The target is a bacterial Cupin 2 conserved barrel domain-containing protein.

Target sequence: MNVYQDIPAALADELIQTLAGAGGVRIERIVSRGHSSPPGFWYEQAEHEWVLLLKGEACLRFERGDRMLLLIEGDHVTIPAGERHRVEWTRNDGTDTIWLAVFYAQATADK

Starting antibody Fv, numbered sequentially along each chain: VH: QVQLVQSGAEVKKPGASVKVSCKAFGYDIRKYNLHWVRQAPGQGLEWVGWIGPVFNITNYAQKFQGRVTMTRDTSISTAYMELSRLRSDDTAVYYCARAKILPDTDDIWGQGTMVTVSS VL: DIQMTQSPSSVSASVGDRVTIACRASESIDDALNWYQQRPGKAPQLLIYAADNLESGVPSRFSGSGSGTDFTLTINSLQPEDFATYYCQQDEKVPFTFGGGTKLEIK

Here is the predicted structure of the unmutated complex.
Amino acid sequence: MNVYQDIPAALADELIQTLAGAGGVRIERIVSRGHSSPPGFWYEQAEHEWVLLLKGEACLRFERGDRMLLLIEGDHVTIPAGERHRVEWTRNDGTDTIWLAVFYAQATADK
Amino acid sequence: QVQLVQSGAEVKKPGASVKVSCKAFGYDIRKYNLHWVRQAPGQGLEWVGWIGPVFNITNYAQKFQGRVTMTRDTSISTAYMELSRLRSDDTAVYYCARAKILPDTDDIWGQGTMVTVSS
Amino acid sequence: DIQMTQSPSSVSASVGDRVTIACRASESIDDALNWYQQRPGKAPQLLIYAADNLESGVPSRFSGSGSGTDFTLTINSLQPEDFATYYCQQDEKVPFTFGGGTKLEIK
């Protein structure tokens, strides 16, 4: 399959599709088209998340320290388990923003 | 190496404005918040505000609202803080800083810029 | 604004001593507490973030603890380079206020 294909012409909400998963690892394609996190919403996941921006532009916001991070095509970041974050904005000019996200388990002993 | 280099010391009269620059090396200043923090002589640290990535979103401490403007010029990798209607209690060292976001990003500070306001 | 109260304002100690510095927030800041070291004439340097996480390159003799409103920085076996001023800072809510500082002096 091609991560740049099979994207609906109408996209009311972010499109989230599991591409693969086994052994505590989950790989998702996420497609945004100007979508952002609702007011007051924060992701807080039990897994570590490595995310790569394949296309478009996005800004992440982290609750601790009110920190913002711009991602452009090719940028990647690891968000540690439990780190509260949200999508502040995605490119809102009709361009799709395509993310590749890899979620993997928190090691129980390395903290 | 990632580095923030600030403009030189300034002496100003009350009522004037000052514009301090902060040039980034080794990273893209578009991608991160940049904070400004000041320290009066012999005193503690005081947070002034931050400028966010793209679209020049800003957040200023209330006491500076209306007197401070934070901007950036990404073509020369430089951020600015301008403080207007200066008074003697604005005398301080002004720091720019890229705060740590995630465990794999470093907290980076400029060397500081002394601004002296005297009649 | 969240007020940050540090104690003591200064402490005299010898190389090899153990020093404890306290920081209290006027309301709960969960674990959103950073510790900075500032040597004379230099910019602050981050030591500890999120209450108890050691910044990369910081010696293990530094440690942080606490949550909610009461936080502690501990320096074990002081070294000559540790004589500086220490600041706590909350980053739960803007403005990101600092404590008043603790000056650590050689006895």

All structures and effects on binding here are computed from a model's assessment of the interface, and none is measured.

## Step 1: Leu102 and Asn34

What do heavy-chain L102N and light-chain N34Q do together?

Predicted binding stays about the same, so the start remains the running best. In CDR-H3, Leu102 rests against target Phe62 and Val77, whereas asparagine only grazes target Arg67, Val77 and Thr78. Light-chain position 34 brushes target Arg64 with either side chain.

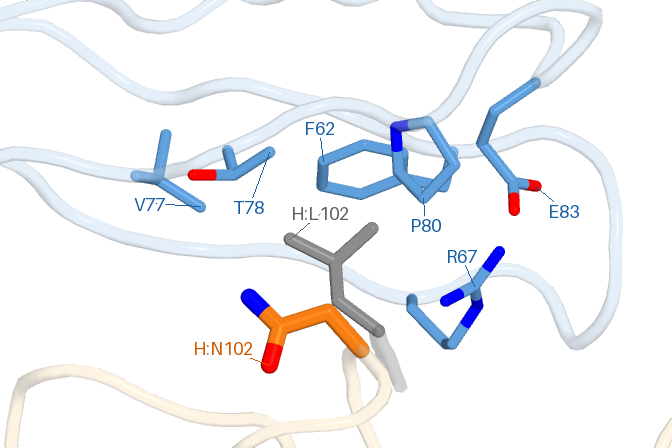
Heavy-chain L102N, with the old side chain gray, the new one orange, and target residues including Phe62, Val77 and Thr78 blue. Dashes in these pictures mark polar contacts in a single prediction; the text counts only contacts that most of the models share.

## Step 2: Leu102

How does heavy-chain L102T compare?

It is a better predicted binder and becomes the running best. Threonine keeps the contact with target Val77 but, in this structure, gives up Phe62. Its small, branched, partly polar side chain may suit the spot, though the contacts alone do not explain the gain.

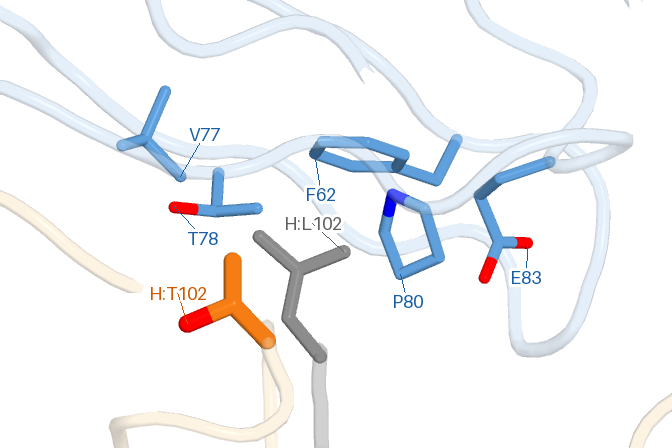
Heavy-chain L102T beside target Phe62, Val77 and Thr78.

## Step 3: Pro53

What happens with heavy-chain P53F in CDR-H2?

The result is a far poorer predicted binder, and proline stays. Pro53 lies against target Met68, but the phenylalanine variant cannot be placed reliably, so its contacts are unknown. The loop may need proline's rigidity or its compact size.

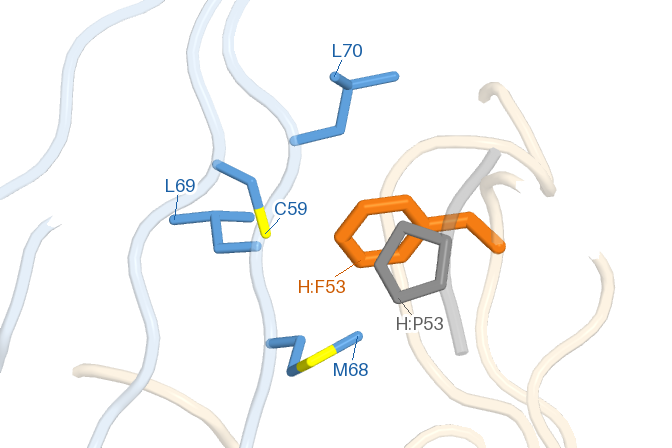
Heavy-chain P53F with target Cys59, Met68, Leu69 and Leu70.

## Step 4: Ile57 and Glu92

What comes of pairing heavy-chain I57K with light-chain E92Y?

The pair gives a better predicted binder, and both changes are carried forward. In CDR-H2, Ile57 has no consistent target contact, while lysine reaches target Met68 and forms a salt bridge with Glu88, despite the nearby positive charge of Arg61. Heavy-chain Arg30 also settles against target Leu70. Position 92 in CDR-L3 shows no lasting contact before or after, but neither change is tested alone, so the credit cannot be divided.

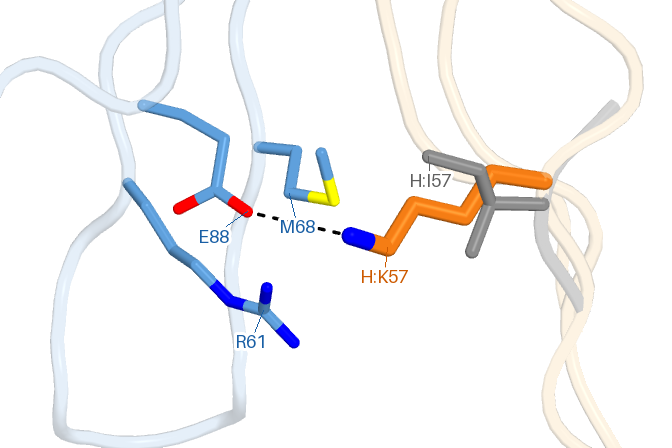
Heavy-chain I57K near target Arg61, Met68 and Glu88.

## Step 5: Asn33

What is the effect of heavy-chain N33D in CDR-H1?

This is a far better predicted binder and the new running best. Asn33 touches target Met68 and hydrogen-bonds to its backbone, whereas aspartate forms a salt bridge with target Arg67. Adding a complementary charge with almost no added bulk probably drives the gain.

The surroundings shift too. Heavy-chain Arg30 pairs with target Glu57, and heavy-chain Ala99 gains a backbone hydrogen bond to target Arg67. Heavy-chain Trp50 loses its hold on target Asp66 and Met68, and heavy-chain Lys57 parts from target Glu88.

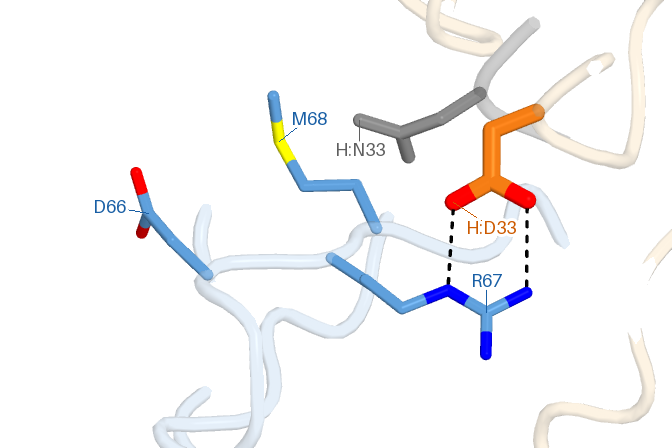
Heavy-chain N33D beside target Asp66, Arg67 and Met68.

## Step 6: Ala99

How does the design respond to heavy-chain A99F in CDR-H3?

It is neither a better nor a poorer predicted binder, so alanine stays. Both residues bond to target Arg67 through their own backbone, which may explain why the added ring matters so little.

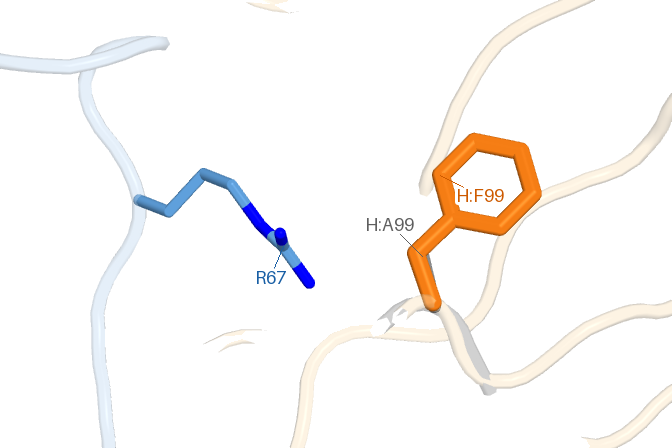
Heavy-chain A99F next to target Arg67.

## Step 7: Trp50

What does heavy-chain W50P do in CDR-H2?

It makes a far poorer predicted binder and is dropped. Trp50 only skims target Gly65 and Asp66, and proline has no stable contact. However, heavy-chain Asp33 and Arg30 lose their salt bridges to target Arg67 and Glu57, respectively. The tryptophan may therefore matter by supporting the neighboring loops.

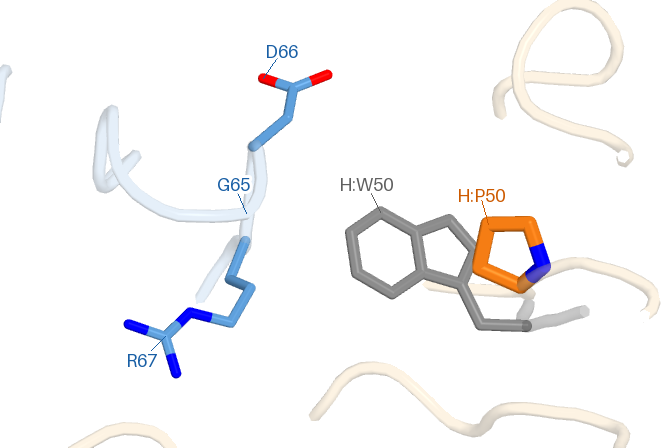
Heavy-chain W50P with target Gly65, Asp66 and Arg67.

## Step 8: Tyr92

What follows from light-chain Y92K?

A far poorer predicted binder results, so tyrosine is retained. In the running best, Tyr92 shares a backbone-to-backbone hydrogen bond with target Gly65. Lysine trades this for a salt bridge to target Glu63, while heavy-chain Asp33 and Arg30 both lose theirs. The new pairing may draw the antibody out of position.

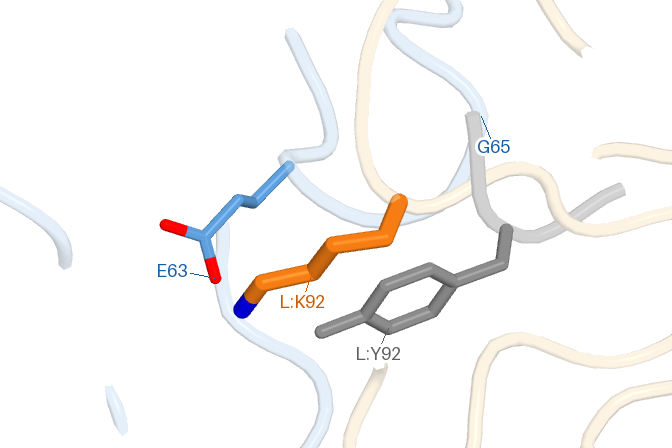
Light-chain Y92K near target Glu63 and Gly65.

## Step 9: Tyr32 and Lys100

How do heavy-chain Y32F and K100E fare together?

They yield a far poorer predicted binder, and neither is kept. Their own contacts persist: position 32 in CDR-H1 leans on target Leu69, and the backbone at 100 in CDR-H3 bonds to target Arg67. Yet the salt bridges of heavy-chain Asp33 and Arg30 disappear. The charge reversal, the missing hydroxyl or both could be responsible.

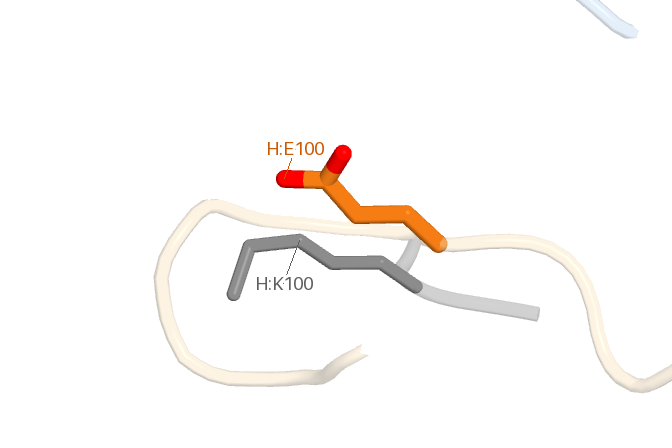
Heavy-chain K100E, with no target residue close enough to be drawn.

## Step 10: Trp50

What about heavy-chain W50Y?

The variant is a far poorer predicted binder and is set aside. Tyrosine engages the target more than tryptophan does, hydrogen-bonding to Asp66 and lying against Asp66 and Met68. Meanwhile, target Arg67 loses its bonds to heavy-chain Asp33 and Ala99. As with proline, removing the large indole ring seems to disturb the arrangement around that arginine.

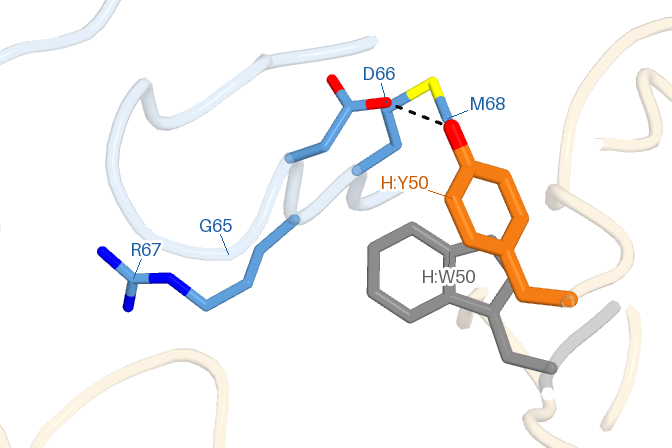
Heavy-chain W50Y beside target Gly65, Asp66, Arg67 and Met68.

## Step 11: Ala99

Where does heavy-chain A99Q leave the design?

It is a comparable predicted binder, and the running best stands. Glutamine preserves the backbone bond to target Arg67. Heavy-chain Arg30 loses its salt bridge with target Glu57 at no evident cost, suggesting that this pair is dispensable.

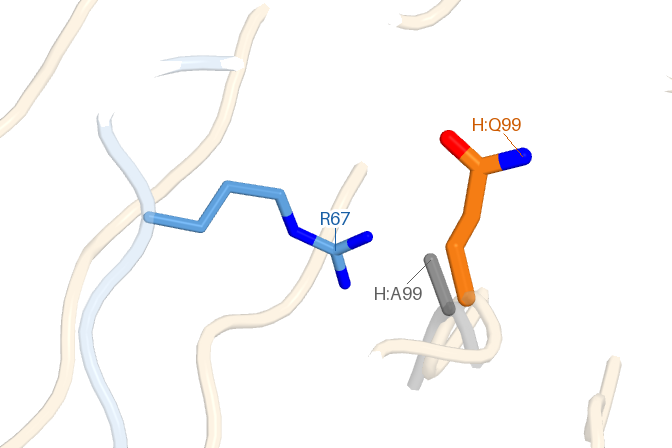
Heavy-chain A99Q next to target Arg67.

## Step 12: Ala99

And what of heavy-chain A99L?

Predicted binding is essentially unchanged, and alanine remains. The backbone bond to target Arg67 survives again. As with phenylalanine, heavy-chain Lys31 gains packing against target Leu70 while heavy-chain Lys57 leaves target Met68. Aromatic, polar and aliphatic side chains all appear to fit here.

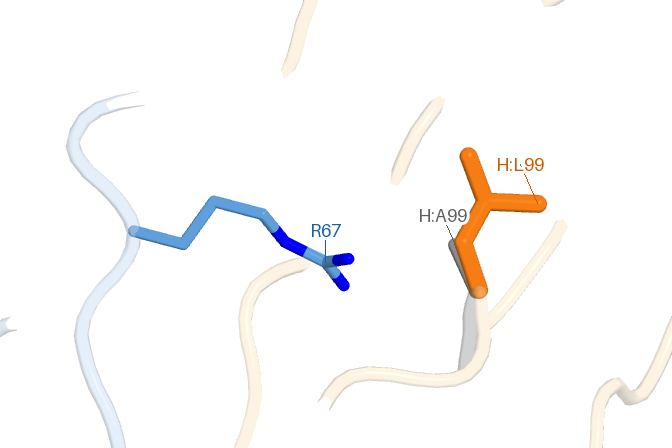
Heavy-chain A99L next to target Arg67.

## Step 13: Ala32

What happens when CDR-L1 takes light-chain A32Y?

The design is a poorer predicted binder, so the change is dropped. Alanine sits against target Arg64, and tyrosine keeps that contact while adding packing and a hydrogen bond with target Glu63. But heavy-chain Asp33 and Arg30 lose their salt bridges, perhaps because making room for the ring shifts the interface.

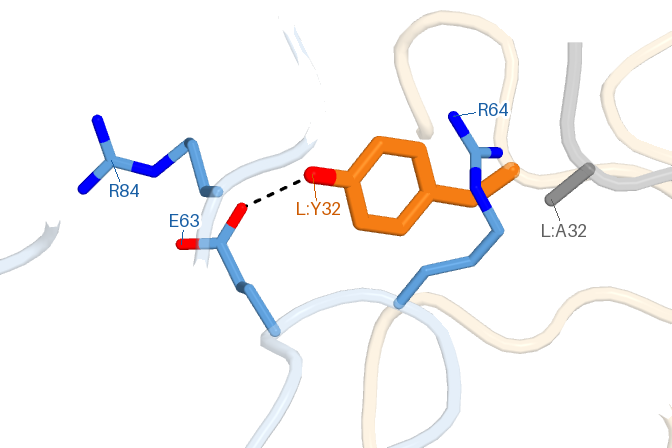
Light-chain A32Y with target Glu63, Arg64 and Arg84.

## Step 14: Asp104

How does heavy-chain D104N in CDR-H3 compare?

As a predicted binder it is level with the running best, which keeps aspartate. Asp104 lies against target Val77 and Thr78, hydrogen-bonding to the latter's backbone and side chain. Asparagine still touches Val77 and bonds to the target backbone at His76 and Thr78. Hydrogen bonding thus seems to matter more here than charge.

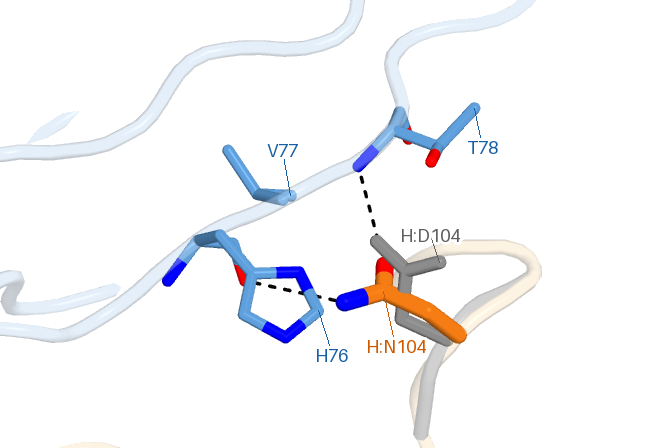
Heavy-chain D104N beside target His76, Val77 and Thr78.

## Step 15: Asp104 and Phe96

What is the joint effect of heavy-chain D104M and light-chain F96Y?

Together they make a far poorer predicted binder, and both are discarded. Methionine loses aspartate's contacts with target Val77 and Thr78. In CDR-L3, tyrosine keeps phenylalanine's packing against target Gly65 and Arg67 and adds a hydrogen bond to the Gly65 backbone. The lost Thr78 bonds are a plausible cause, although the step does not separate the changes.

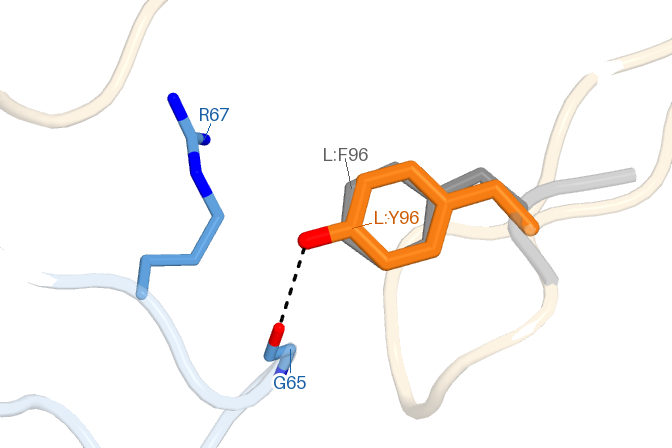
Light-chain F96Y near target Gly65 and Arg67.

## Step 16: Tyr32 and Asp104

What do heavy-chain Y32M and D104H produce?

The combination is a far poorer predicted binder and is not adopted. Methionine meets target Leu69 as tyrosine does, while histidine touches target Thr78 without aspartate's hydrogen bonds. Heavy-chain Arg30 also comes away from target Glu57 and Leu70. Either change could contribute to the decline.

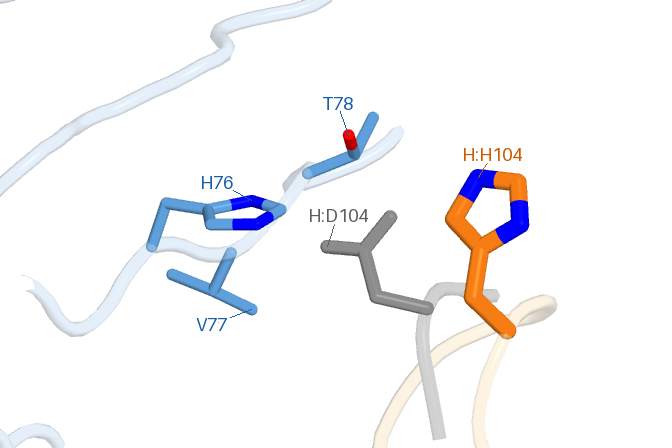
Heavy-chain D104H with target His76, Val77 and Thr78.

## Step 17: Phe96

How does light-chain F96E fare?

It is a far poorer predicted binder, so phenylalanine stays. Glutamate replaces the ring's packing against target Gly65 and Arg67 with a salt bridge to Arg67, while heavy-chain Asp33 loses its own bridge to that residue. The new acid appears to compete for an arginine that already has a partner.

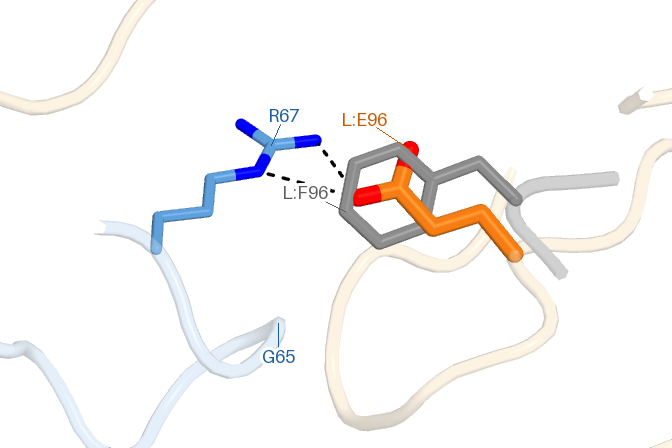
Light-chain F96E beside target Gly65 and Arg67.

## Step 18: Asp104

What results from heavy-chain D104V?

Valine gives a far poorer predicted binder and is not kept. It touches target Val77, but its side chain cannot hydrogen-bond to Thr78, and heavy-chain Ile101 slips off target Leu69. Set beside the tolerated asparagine, this single change suggests that the position needs a small polar group.

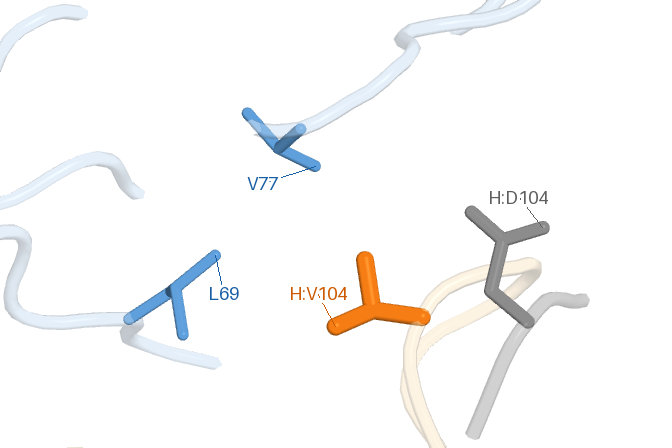
Heavy-chain D104V near target Leu69 and Val77, with the old binder laid onto the new pose.

## The resulting design

The overall best comes from step 5 and is a far better predicted binder than the start, with a confidently modelled interface. It carries heavy-chain N33D, I57K and L102T, plus light-chain E92Y.

Its sequence: VH: QVQLVQSGAEVKKPGASVKVSCKAFGYDIRKYDLHWVRQAPGQGLEWVGWIGPVFNKTNYAQKFQGRVTMTRDTSISTAYMELSRLRSDDTAVYYCARAKITPDTDDIWGQGTMVTVSS VL: DIQMTQSPSSVSASVGDRVTIACRASESIDDALNWYQQRPGKAPQLLIYAADNLESGVPSRFSGSGSGTDFTLTINSLQPEDFATYYCQQDYKVPFTFGGGTKLEIK

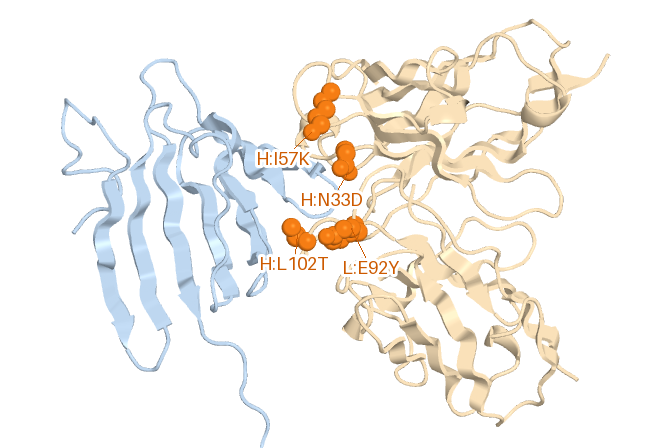
The whole final complex, with the target pale blue, the binder pale orange, and side chains that differ from the start as orange spheres.

## What does this target want from a binder?

The predictions favor an interface organized around target Arg67. Heavy-chain Asp33 supplies a short acidic partner, the heavy-chain backbone at 99 and 100 supplies hydrogen bonds, and heavy-chain Ile101 and light-chain Phe96 provide nonpolar packing. Nearby, light-chain Asp31 and Asp91 pair with target Arg64, and heavy-chain Lys31 holds target Leu70 and Asp75.

On the heavy chain, they also favor threonine at 102 against target Val77, aspartate or asparagine at 104 to bond with target Thr78, proline at 53 against target Met68, and tryptophan at 50. Heavy-chain Lys57 and light-chain Tyr92 are favored as a pair, while heavy-chain position 99 accepts varied side chains.

They disfavor a bulky ring at heavy-chain 53 or light-chain 32, a nonpolar residue at heavy-chain 104, lysine at light-chain 92 and glutamate at light-chain 96. Above all, they argue against gaining a local contact at the expense of the salt bridge between heavy-chain Asp33 and target Arg67.